The binder covered a largely helical surface of the lactose-specific IIa component of the PTS system from Bacillota, where exposed hydrophobic side chains lay among acidic and polar ones. All structures and outcomes described here were computed, not measured, and real binding may differ.

Target sequence: MEGLELICFEIISSVGMARSLYIEAIQEAKVGNFEQAQELIKQGDESFTEGHHSHAKLIQQEAGGEATQMTLLLTHAEDQLMSAEAFKILSQEFMDLYKEIKK

Starting 80-residue minibinder: NERHKRRMIRDLLPEVRILALVLLSRAGGLSPEEVVREADRIVEDTKRKAEGMSLEDAKAFFKDVFAILIEAFERQLERQ

A model of the two together, with the target as the first chain:
Amino acid sequence: MEGLELICFEIISSVGMARSLYIEAIQEAKVGNFEQAQELIKQGDESFTEGHHSHAKLIQQEAGGEATQMTLLLTHAEDQLMSAEAFKILSQEFMDLYKEIKK
Amino acid sequence: NERHKRRMIRDLLPEVRILALVLLSRAGGLSPEEVVREADRIVEDTKRKAEGMSLEDAKAFFKDVFAILIEAFERQLERQ
Repeated sequence: MEGLELICFEIISSVGMARSLYIEAIQEAKVGNFEQAQELIKQGDESFTEGHHSHAKLIQQEAGGEATQMTLLLTHAEDQLMSAEAFKILSQEFMDLYKEIKK
Repeated sequence: NERHKRRMIRDLLPEVRILALVLLSRAGGLSPEEVVREADRIVEDTKRKAEGMSLEDAKAFFKDVFAILIEAFERQLERQ
């Protein structure tokens, strides 16, 4: 049985790992290591999915009628989730860009 | 690998810090200044340990650090 703050810890940790992995993927793509970059993206996606599963618990609680109290910790969890999602998208975009540049 | 490790540390330490701040603040018995000092100590210790590891070991280490923080918070909730 997990409370709101515990769910936030789970989101922050898992999407934090995802974000870091996507950033590493961009750096590997930058130097032409596209296989490694793709592997890092895959690892990032696994961590991101974990964060999304945790976030879904809050969505389900709110849909079931339990209002979510906004706190600084929850705000941070939400902004880190969005930041990780942005880097998820950008890591693929940078991969495509560096592949084009290095043709 | 060393540049990847440095970036990973840069990226993850802020998250370790915020979780440590929450954990320490909820534990009670510390002033706000003491909470900040203790969180900074945790962060610096985490950084120093990670810097001495390989990239793969540092990845596992950060997962362990997050797990420890989560478990400590679970124990706090159980005491309520």

The binder's first and third helices formed the interface. Its L19, V22, I70 and F73 surrounded target F9, while its H4, E15 and R26 made polar contacts with target E28, H76 and E5, respectively. All edits were made to the binder.

## Variant 1

Changing L to M at position 19 and F to L at position 73 gave a better predicted binder, which became the current lead. Binder M19 kept target F9 but lost I12, binder L73 still touched target E5, L6 and F9, and binder L23 now reached F9. A flexible chain and a smaller neighbour may have fitted around this ring more easily, though neither edit was tested alone.

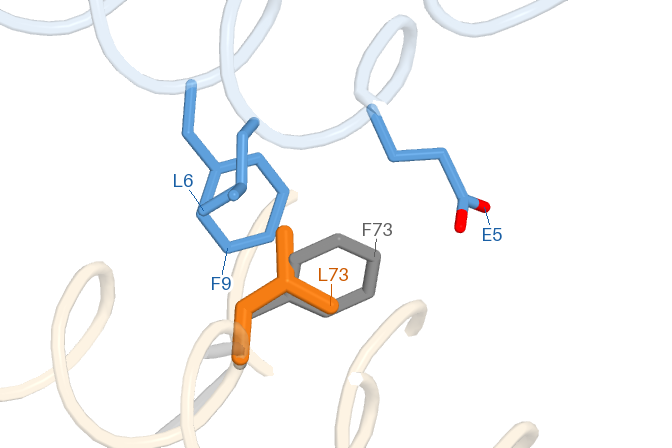
F to L at position 73 beside target E5, L6 and F9, with the old side chain gray, the new one orange and target residues blue. Each close-up shows one of several predicted models, with close polar atoms joined by dashes; some don't hold up in repeat predictions, and the text doesn't count them.

## Variant 2

The combination of I to H at position 18, F to Y at position 62, E to D at position 74 and L to G at position 77 ranked far worse. No reliable binding pose emerged. Binder I18 had rested on target H76 and binder E74 on target L6. The edits may have weakened these contacts, and glycine may have loosened the third helix.

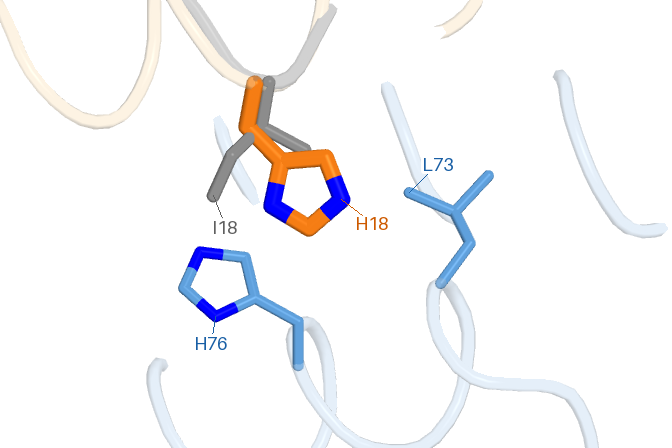
I to H at position 18, with target L73 and H76.

## Variant 3

Together, L to I at position 12 and M to V at position 19 were expected to hurt. Binder L12 had lain against target G16, M17 and S20, and binder M19 against target F9; the new contacts were uncertain. Both replacements branch near the backbone, which may have suited the helix and its packing less well.

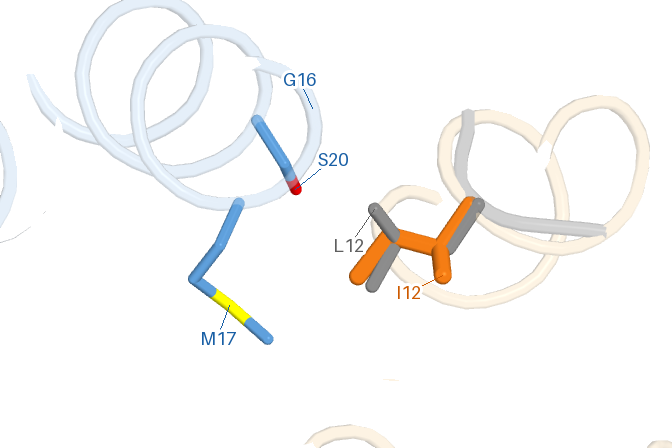
L to I at position 12, with target G16, M17 and S20.

## Variant 4

Editing L to K at position 12 and E to A at position 15 was predicted to diminish binding greatly. The binder could not be placed confidently. Alanine could not replace the hydrogen bonds from binder E15 to target H76 and Q80, and lysine probably suited the patch around target G16 and M17 poorly.

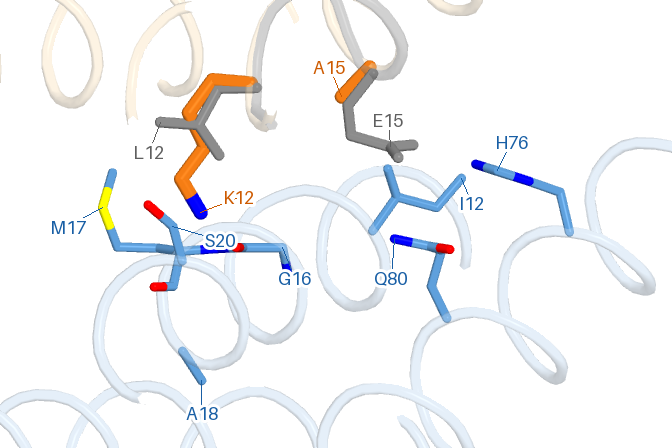
L to K at position 12 and E to A at position 15, laid onto the earlier pose, with target G16, M17, H76 and Q80.

## Variant 5

A poorer predicted binder came from H to Y at position 4, I to W at position 18, K to W at position 63 and L to I at position 73. Binder Y4 hydrogen-bonded to target S20 instead of E28, and binder L12 lost S20. Binder W18 spread across target L72, L73 and H76, while the other two sites kept their partners. The added bulk may have disturbed the fit despite the new contacts.

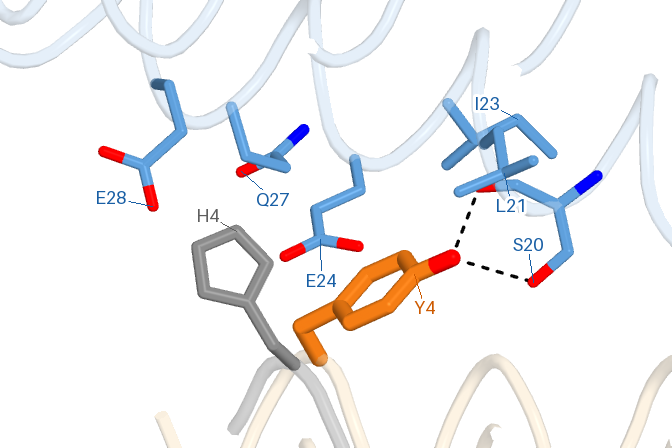
H to Y at position 4, with target S20, I23, E24 and E28.

## Variant 6

With M to I at position 19 and K to L at position 59, the design ranked far worse. Its pose was uncertain. Binder K59 had only grazed target M17, L21, L40 and Q43. As in variant 3, branching near the backbone at position 19 may have fitted poorly against target F9, although losing the lysine could also have mattered.

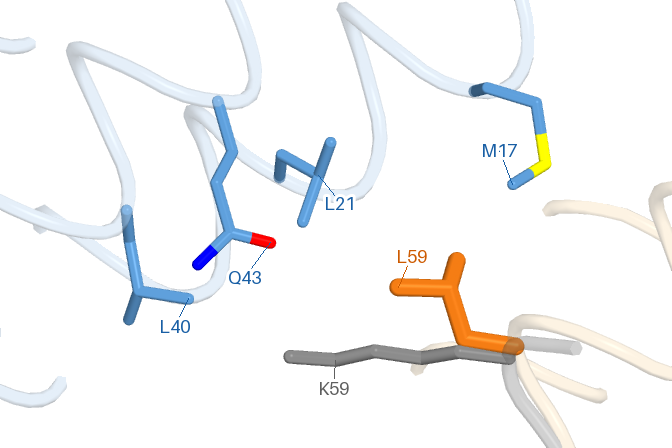
K to L at position 59, with target M17, L21, L40 and Q43.

## Variant 7

The edits R to K at position 26 and F to L at position 66 were predicted to be harmful. Binder K26 retained the salt bridge to target E5, and binder L66 still met target S13, so the contacts did not explain the decline.

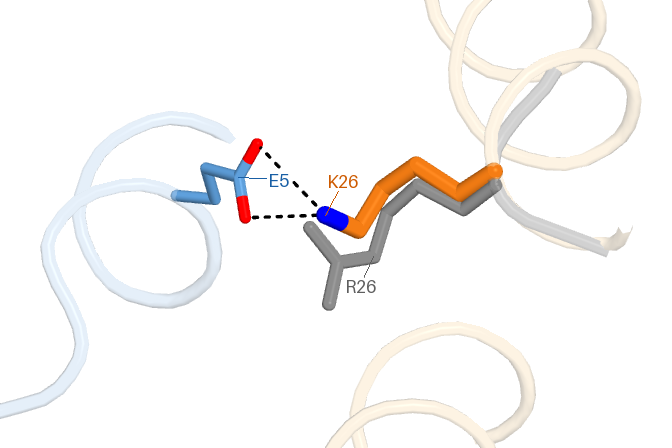
R to K at position 26, with target E5.

## Variant 8

Pairing R to V at position 26 with L to R at position 77 ranked worse. The salt bridge to target E5 moved from binder position 26 to 77, and binder L23 lost target F9. A bridge from the third helix was perhaps no substitute for one from the first.

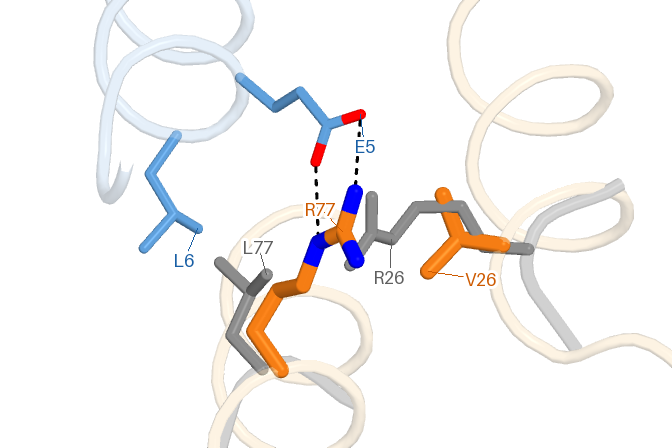
L to R at position 77 and R to V at position 26, with target E5 and L6.

## Variant 9

Combining H to I at position 4, R to H at position 7, D to H at position 11 and L to K at position 69 was expected to hurt. No dependable pose was found. Isoleucine could not reproduce the hydrogen bond from binder H4 to target E28, one possible cause among four edits.

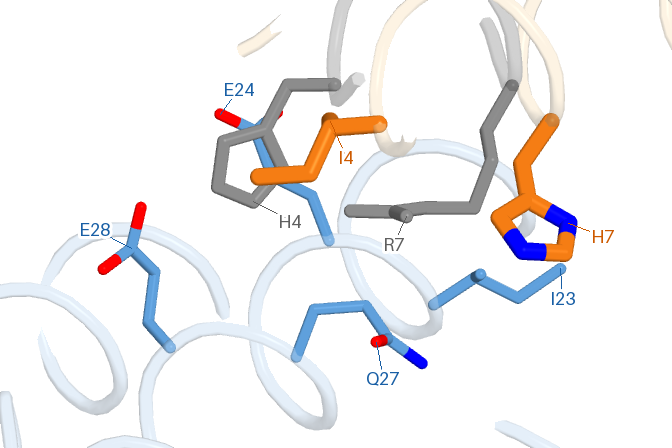
H to I at position 4 and R to H at position 7, with target E24, Q27 and E28.

## Variant 10

Changing H to K at position 4 and L to A at position 23 was predicted to be harmless but brought no clear gain, so the current lead stayed. Binder K4 formed a salt bridge with target E28, while binder A23 hardly reached target F9 and binder R26 lost its packing against target E5. Gains and losses may have cancelled.

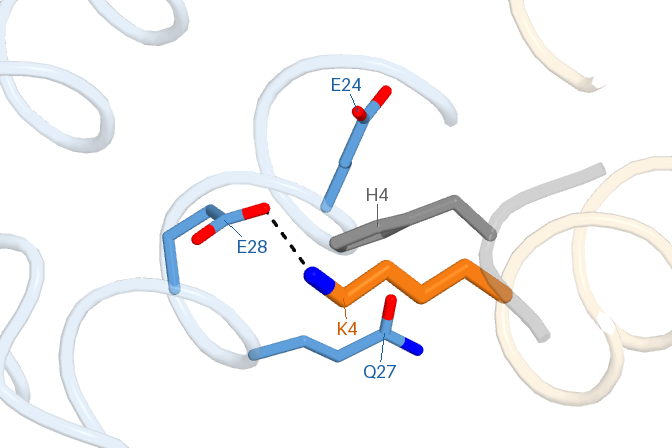
H to K at position 4, with target E24, Q27 and E28.

## Variant 11

The pair R to H at position 7 and E to Y at position 15 made a far poorer predicted binder. Its placement was unresolved. Binder R7 had touched target Q27, and binder E15 had hydrogen-bonded to target H76 and Q80, where tyrosine may have been too bulky.

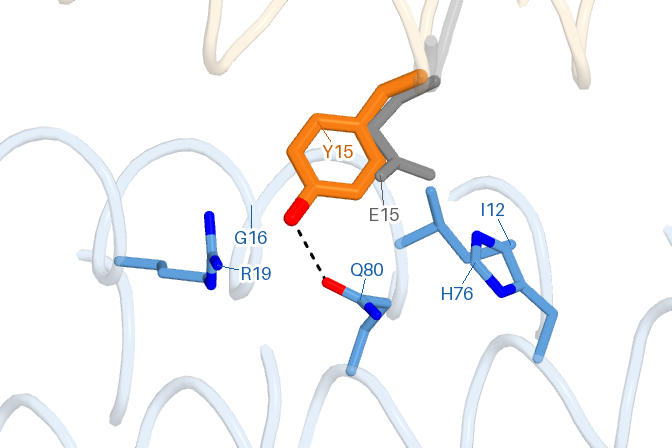
E to Y at position 15, with target I12, H76 and Q80.

## Variant 12

Editing H to N at position 4 and I to K at position 70 was predicted to boost binding, and both edits were carried forward. Binder N4 preserved the hydrogen bond to target E28. Binder K70 lay against target F9 and E10, as isoleucine had. Lysine plausibly offered hydrocarbon to the ring and positive charge to the acid, although no salt bridge appeared.

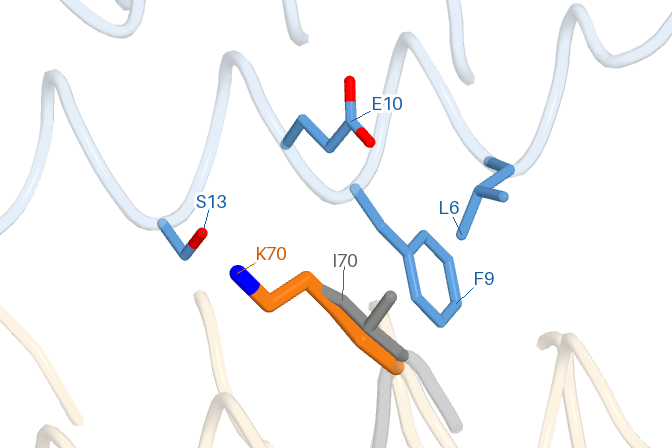
I to K at position 70, with target F9 and E10.

## Variant 13

The variant with E to K at position 15 and L to F at position 69 ranked worse. Binder K15 hydrogen-bonded to target Q80 instead of H76 and approached target R19, where like charges probably repelled. Binder position 69 remained at the fringe of target F9.

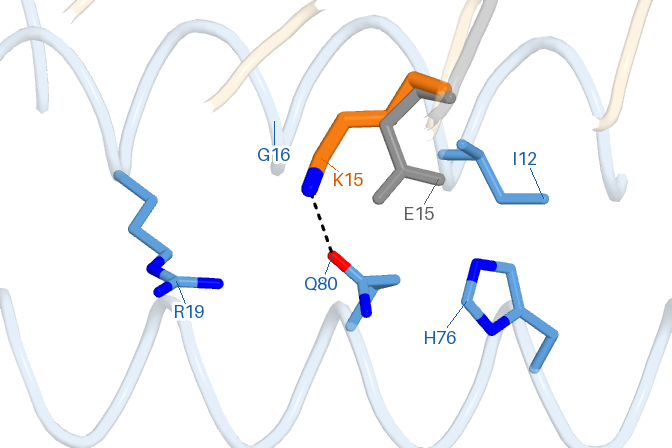
E to K at position 15, with target R19, H76 and Q80.

## Variant 14

Together, N to S at position 1 and S to K at position 25 were expected to help greatly, and this variant became the current lead. Neither site touched the target consistently, before or after. Elsewhere, binder D11 gained a salt bridge to target R19, while binder L12 and M19 lost some packing. The effect was presumably indirect, and the contacts left its size unexplained.

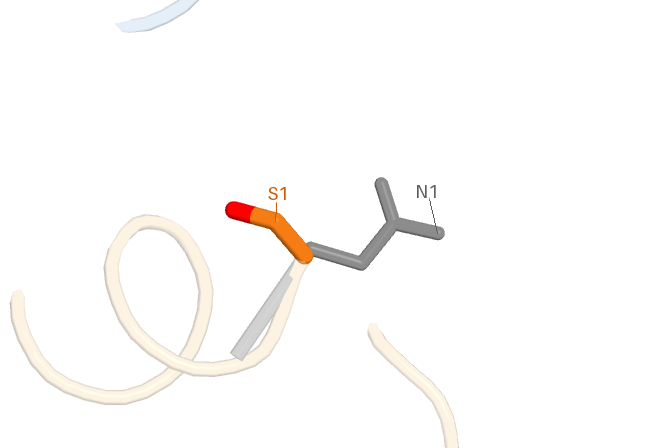
N to S at position 1, with no target residue near enough to draw.

## Variant 15

Introducing E to P at position 15, M to L at position 19, R to M at position 26 and L to V at position 69 was predicted to be very harmful. No trustworthy pose remained. The edits removed the groups that had bonded to target H76 and E5, and proline probably disrupted the first helix.

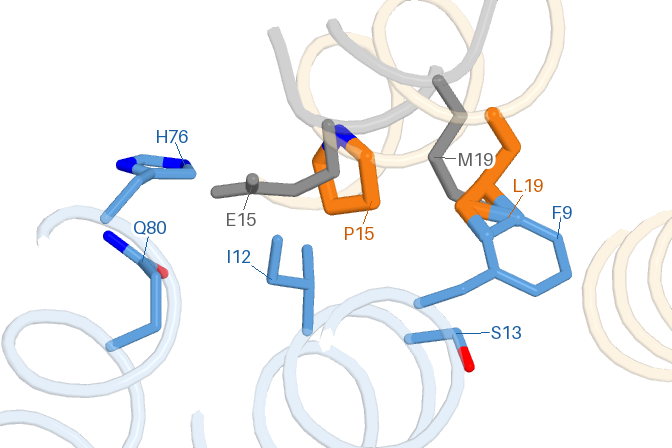
E to P at position 15 and M to L at position 19, with target F9, I12, H76 and Q80.

## Variant 16

The set of S to T at position 54, F to I at position 61, K to R at position 63 and E to K at position 74 ranked better and was kept. The first two sites made no lasting target contact, and binder R63 and K74 retained target M17 and L6, respectively. Binder V22 gained target E5 as binder L23 lost target F9. Added positive charge may have suited this acidic surface, but no edit was isolated.

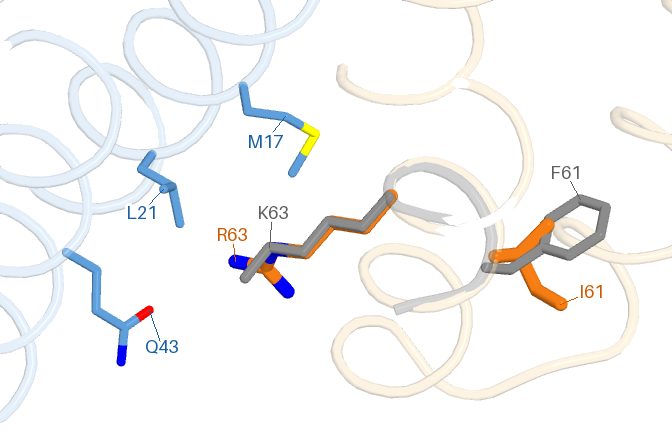
K to R at position 63 and F to I at position 61, with target M17, L21 and Q43.

## What the predictions favored

Variant 16 was the best design and ranked far better than the start, combining its own edits with those of variants 1, 12 and 14.

Final sequence: SERNKRRMIRDLLPEVRIMALVLLKRAGGLSPEEVVREADRIVEDTKRKAEGMTLEDAKAIFRDVFAILKEALKRQLERQ

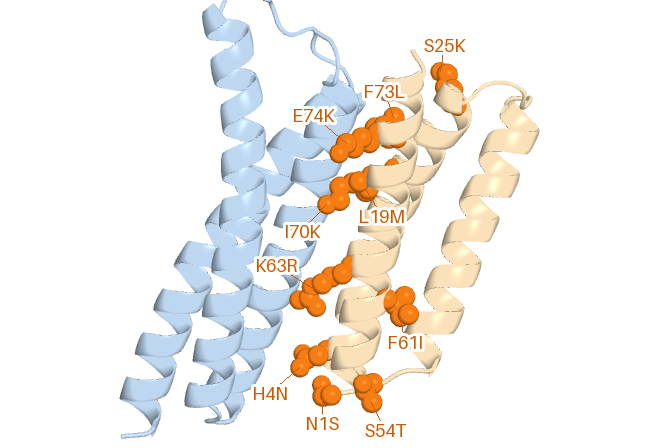
The final complex, with the target pale blue, the binder pale orange and side chains that differ from the start as orange spheres.

Because every variant carried several edits, preferences at single positions remained inferences. The predictions favored aliphatic packing around target F9 from binder M19, V22, L73 and the stem of K70. Hydrophobic binder residues L12, I18 and F66 extended the interface over target G16, H76 and S13/M17, respectively.

Among polar contacts, they favored binder E15 beside target H76 and Q80, since every variant replacing it ranked worse. They also favored binder R26 opposite target E5, binder D11 opposite target R19, and a polar residue at binder position 4 near target E24 and E28. Long basic side chains lined the final third helix, including binder K59, which bridged to target E24.

The predictions disfavored variants with valine or isoleucine at binder position 19, several added aromatic rings, glycine or proline within the contacting helices, or positive charge beside target R19.